# Fitting a nanobody to a DUF5666 domain-containing protein

This site on a DUF5666 domain-containing protein mixes oily side chains with polar groups and exposed backbone, spread over helix, strands and loops. A binder has to cover the oily parts without crowding them or burying polar atoms that lack a partner.

Target sequence: MSLPNLDRLVATKGTKLVNDTTEVTATIAGIFVLEDTVFTSIKVSGTDAKSTYITTPATAIKAGALITGQGVLFSGVKLTSGSVNLILG

Starting nanobody: EVQLVESGGRLVRTGGSLRLSCAASGFTSSILAMGWFRQAPGKEREVVAAIDYLRDRTWHADSVKGRFTISRDNAKNTVYLQMNSLKPEDTAVYYCAALAYVIETLGTKEYWGQGTQVTVSS

The structures here, and every verdict on whether binding rises, falls or holds, come from computation rather than measurement. Each design adds substitutions to the running best, initially the starting nanobody. Numbering is sequential along each chain, and the binder's three variable loops are called CDR1, CDR2 and CDR3.

## The target's strands and helix

The first design changes CDR2 with Y53W, L54K and R55K. Binder Tyr53 grazes target Thr68, Leu54 rests on target Ala29, Leu66 and Ile87, and Arg55 hydrogen-bonds to the target's Val10 backbone. With these in place, predicted engagement is far worse than for the running best. No reliable pose emerges, perhaps because lysine brings charge into an oily patch.

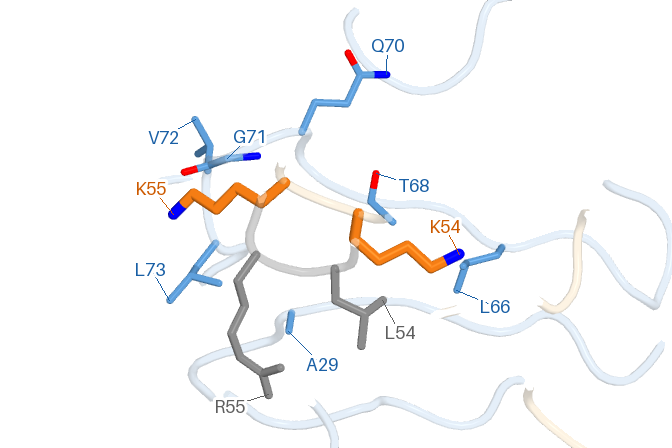
L54K and R55K laid onto the earlier pose near target Ala29, Leu66 and Thr68, with old side chains gray, new ones orange and target residues blue. Here and below, any dashes link polar atoms that lie close in one sampled model; the description keeps to bonds found in a majority of the models.

Next come L32N, L99R and Y101G. In CDR1, Leu32 meets target Leu66 and Ile87; in CDR3, Leu99 covers the target helix, and Tyr101 lies against target Phe32 and Leu34 while hydrogen-bonding to Asn85. The binder bearing them is predicted to hold far less tightly than the running best. Its placement is uncertain, and stripping three hydrophobic side chains is a plausible cause.

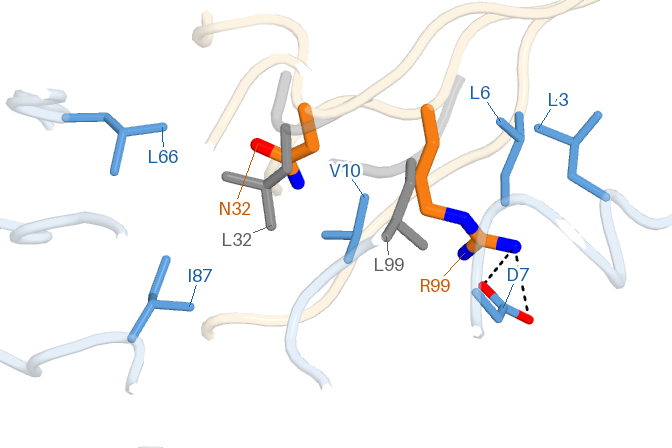
L99R and L32N with target Leu6, Val10, Leu66 and Ile87.

L99F and T108P alter CDR3, where Leu99 contacts target Leu6, Asp7 and Val10, and Thr108 brushes target Asp7. The thing to know about this pair is that it leaves the predicted interaction about the same, so it is not kept. Phe99 retains only target Leu6, while contacts gained and lost elsewhere may balance.

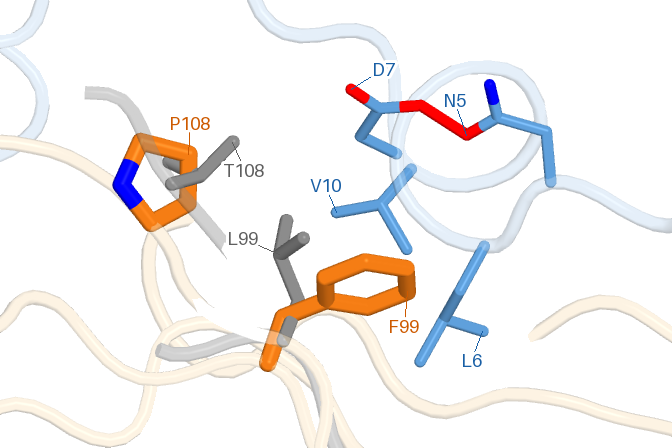
L99F and T108P beside target Leu6, Asp7 and Val10.

F27S, D52M and Y101Q span all three loops. Binder Phe27 skims target Gly64, Asp52 sits against target Val10, and Tyr101 covers target Phe32, Leu34 and Asn85. With these installed, modelled engagement falls far below the running best. No pose is trustworthy, though losing the Tyr101 ring again is a suspect.

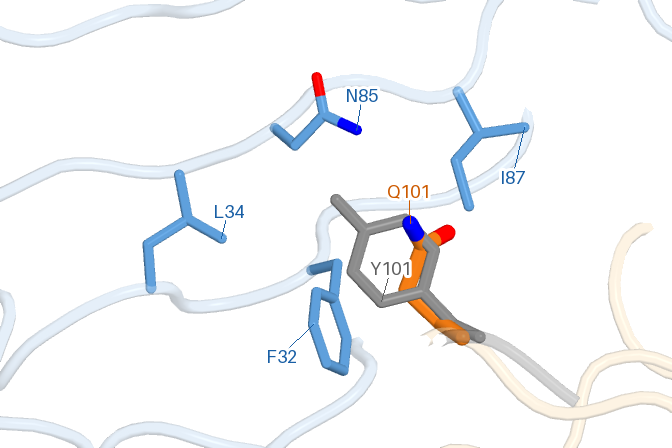
Y101Q with target Phe32, Leu34, Asn85 and Ile87.

D52S and T108D replace binder residues touching target Val10 and, faintly, Asp7. This design is predicted to bind less tightly than the running best. Ser52 shifts to target Leu9 and hydrogen-bonds to its backbone, but that apparently fails to repay packing lost elsewhere on target Pro4, Asn85 and Ile87.

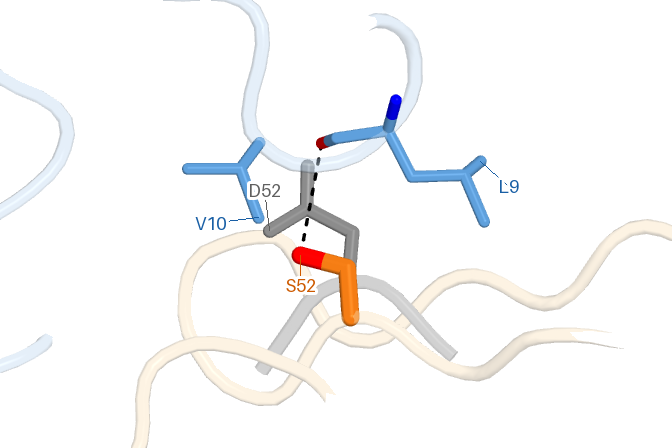
D52S beside target Leu9 and Val10.

Another design combines M34G, D52S and L99F. Binder Met34 in CDR1 only grazes target Leu6, while Asp52 and Leu99 press on the same helix. The combination greatly weakens the predicted interaction and yields no dependable pose. Glycine may remove support from within the nanobody, compounding any cost of Ser52.

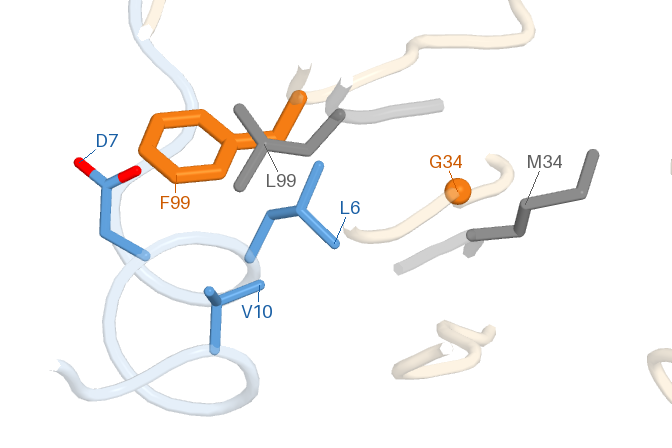
L99F and M34G near target Leu6, Asp7 and Val10.

## CDR2 and the flanks of the helix

L54F enlarges the binder leucine lying on target Ala29, Leu66 and Ile87. Its companion E110R reverses the charge of a CDR3 residue that touches target Asn5 and hydrogen-bonds to the Leu6 backbone. With both in place, computed engagement is far worse than for the running best. Without a credible pose, crowding and charge reversal remain competing explanations.

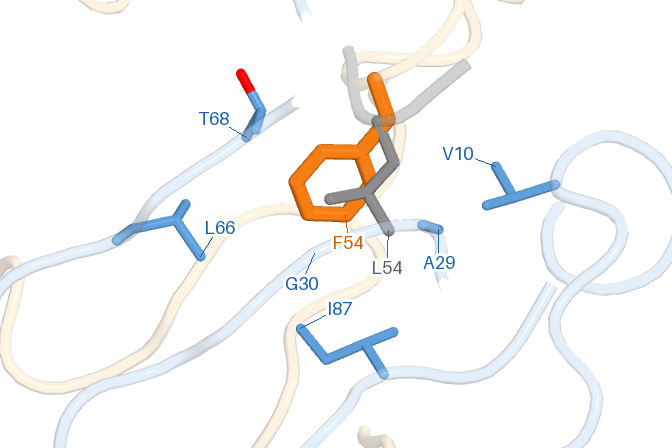
L54F among target Ala29, Leu66, Thr68 and Ile87.

D52M and R55L make two charged CDR2 residues oily, both at target Val10. The binder bearing them is expected to engage less tightly than the running best. Its contacts are unresolved, but the result suggests that simply adding hydrophobic groups here is not enough.

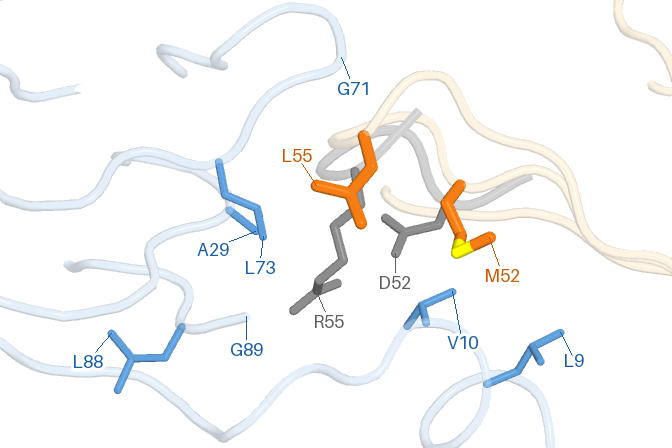
R55L and D52M near target Leu9, Val10, Ala29 and Leu73.

L32M, G35P and L54K change both binder leucines on target Leu66 and Ile87, plus a CDR1 glycine just reaching target Leu6. What matters about this set is that it sharply weakens predicted binding. No clear pose results; proline could strain the backbone, and Lys54 again offers charge to an oily surface.

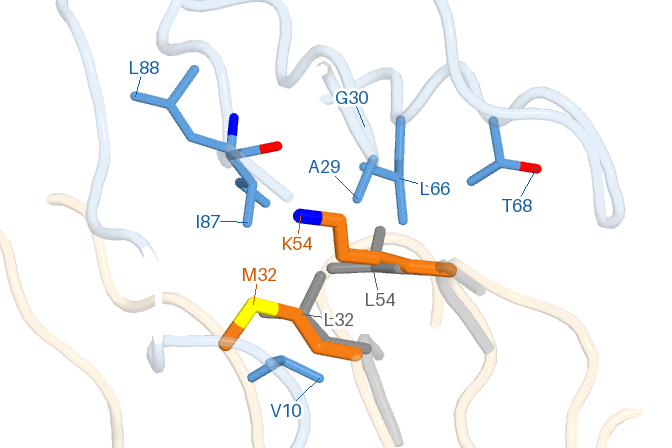
L54K and L32M laid onto the earlier pose, with target Ala29, Leu66 and Ile87.

L32I, I103R and E110Y follow. Binder Leu32 meets target Leu66 and Ile87, Ile103 in CDR3 meets target Phe32 and Leu34, and Glu110 meets target Asn5 and Leu6. With these in place, predicted engagement roughly matches the running best, which stays. Ile32 makes lighter contact, Arg103 keeps both partners, and Tyr110 preserves the backbone hydrogen bond. Arginine's carbon stem probably stands in for isoleucine.

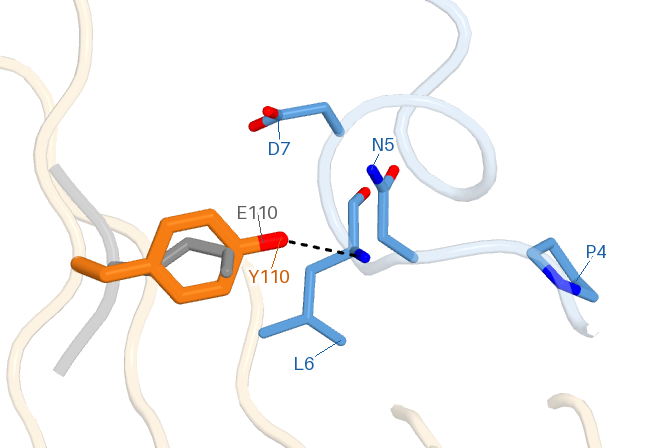
E110Y beside target Asn5, Leu6 and Asp7.

D52M and L99T alter two binder residues that share target Val10. This design is modelled to bind far less tightly than the running best. Its pose is undetermined, but short, polar threonine may cover the helix poorly.

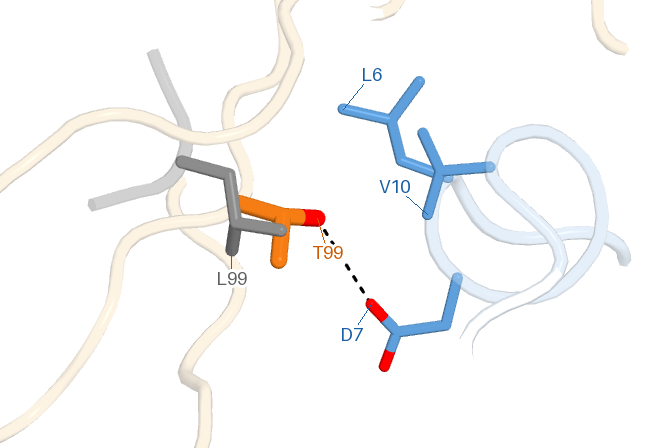
L99T with target Leu6, Asp7 and Val10.

D52Y and A98T enlarge binder Asp52, against target Val10, and CDR3's Ala98, at the edge of target Leu6. The pair greatly weakens the computed interaction. No convincing pose is found, and the extra bulk may not fit beside the helix.

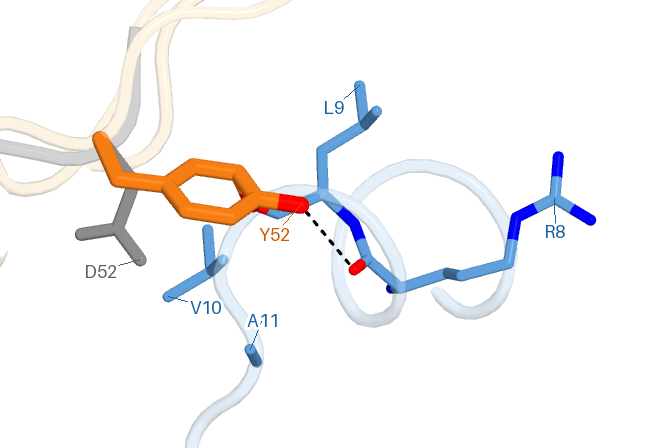
D52Y near target Arg8, Leu9 and Val10.

## The target loop at Gln70 and Gly71

L32M and D56L change binder Leu32, on target Leu66 and Ile87, and CDR2's Asp56, which hardly reaches target Gln70 and Gly71. With both in place, the target is predicted to be engaged better, and this design becomes the running best. Met32 touches its partners only lightly, whereas Leu56 settles against the loop. Leucine probably helps because it sheds water more easily than aspartate.

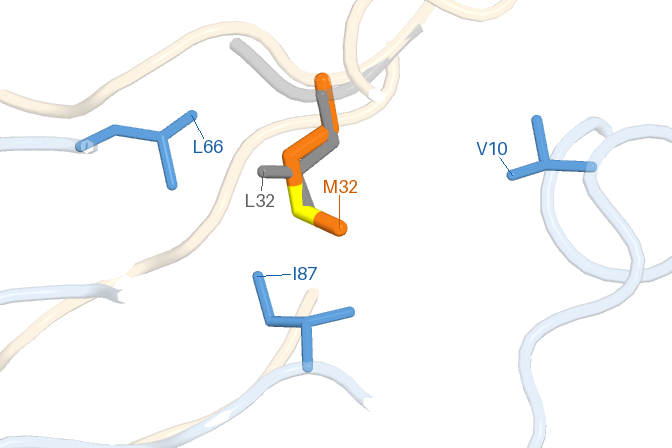
L32M with target Val10, Leu66 and Ile87.

L56D reverts the binder leucine on that loop, while E110Y replaces the glutamate at target Asn5 and Leu6. The binder bearing them is predicted to hold less tightly than the running best. Asp56 merely brushes target Gly71, and Tyr110 keeps the backbone bond. Since an earlier design tolerates Tyr110, losing Leu56 is the likelier cause.

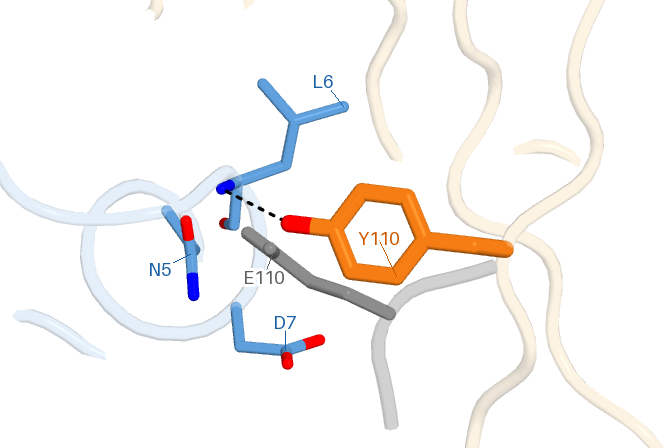
E110Y with target Asn5, Leu6 and Asp7.

## Around target Phe32, Leu34 and Ala29

L99I and L106F reshape two CDR3 leucines, the first on target Leu6 and Asp7, the second on target Leu34. The thing to know is that they greatly weaken the predicted interaction. Both new residues keep those partners, so the contacts do not explain the loss.

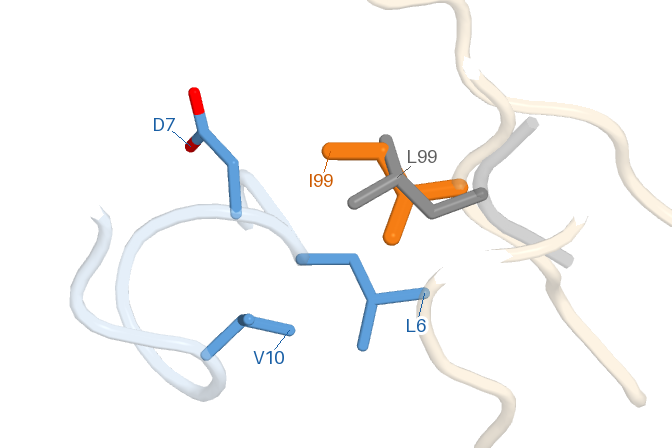
L99I beside target Leu6, Asp7 and Val10.

I103M and T108P replace binder Ile103, on target Phe32 and Leu34, and Thr108, grazing target Asp7. With these in place, modelled engagement improves, giving a new running best. Met103 adds target Ala63, Pro108 makes no lasting contact, and packing shifts elsewhere. Methionine's reach may help, as may a stiffer loop, although Pro108 brings no gain alongside L99F.

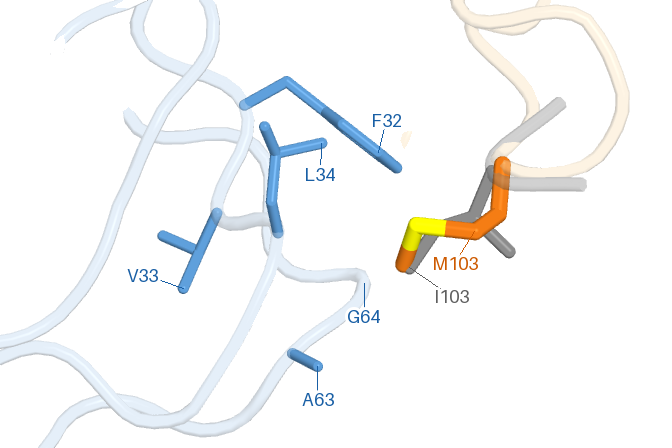
I103M with target Phe32, Leu34 and Ala63.

M32I, R55H and L106W come next. Binder Met32 now rests on target Ile87, Arg55 bonds to the target's Val10 backbone, and Leu106 skims target Leu34 and Asn85. This design is predicted to bind more tightly than the running best and replaces it. Ile32 and His55 make only glancing contacts, but Trp106 covers target Leu17 and Leu34, and its backbone hydrogen-bonds to target Asn85 as binder Tyr101 loses its own bond there. The broad ring is the likeliest contributor, though it is not tested alone.

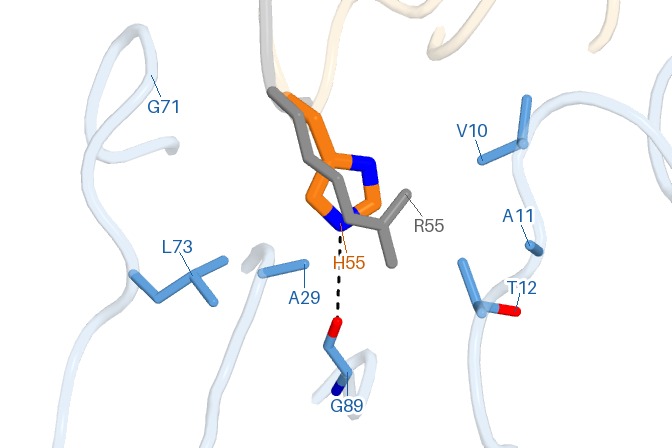
R55H among target Val10, Ala29, Gly71 and Leu73.

L54F and V102A change binder Leu54, now on target Ala29, and CDR3's Val102, which brushes target Phe32. The pair greatly weakens the predicted interaction and is dropped. Ala102 still brushes its partner, and Phe54 spreads onto target Val10, Thr12, Thr68 and Ile87, with a backbone hydrogen bond to Gly71. However, binder Ser30, Tyr101 and Trp106 lose packing, suggesting that the ring levers the wider interface out of position.

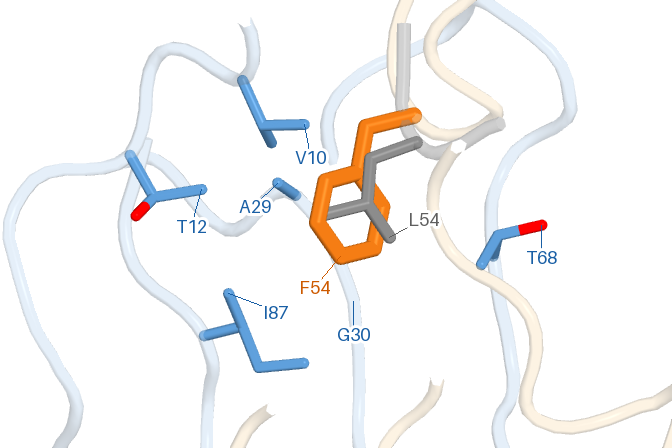
L54F with target Val10, Thr12, Ala29, Thr68 and Ile87.

## The whole interface

The best design carries L32I, R55H, D56L, I103M, L106W and T108P. It has a confidently modelled interface and is predicted to bind far better than the start.

Final sequence: EVQLVESGGRLVRTGGSLRLSCAASGFTSSIIAMGWFRQAPGKEREVVAAIDYLHLRTWHADSVKGRFTISRDNAKNTVYLQMNSLKPEDTAVYYCAALAYVMETWGPKEYWGQGTQVTVSS

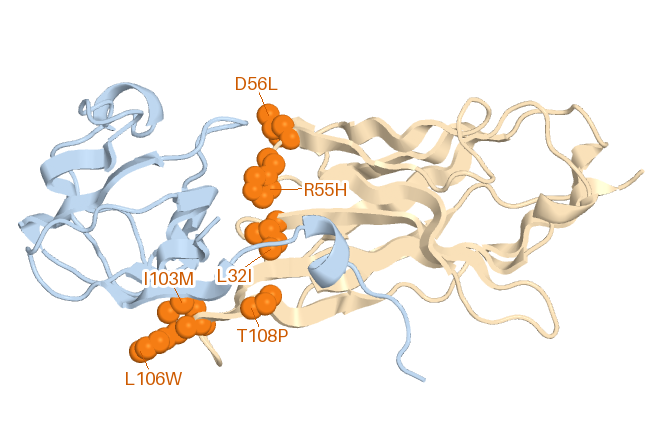
The final complex, with the target pale blue, the binder pale orange and side chains that differ from the start as orange spheres.

The predictions favor a binder that keeps its central contacts and extends hydrophobic packing around them. Binder Asp52, Trp59, Leu99, Glu110 and framework Phe37 hold the target helix and the loop before it, Leu54 meets target Ala29, and Tyr101 lays a ring across the strands. Around these, the favored side chains are leucine at binder position 56 for the target's Gln70 loop, flexible methionine at 103 for target Phe32 and Leu34, and broad tryptophan at 106 for target Leu17 and Leu34.

Binder position 32 accepts leucine, methionine or isoleucine, and 55 accepts histidine. Because substitutions always come in groups, individual warnings are inferences, but the predictions disfavor replacing binder Asp52, putting lysine or phenylalanine at 54, putting charged or beta-branched residues at 99, and removing the ring at 101.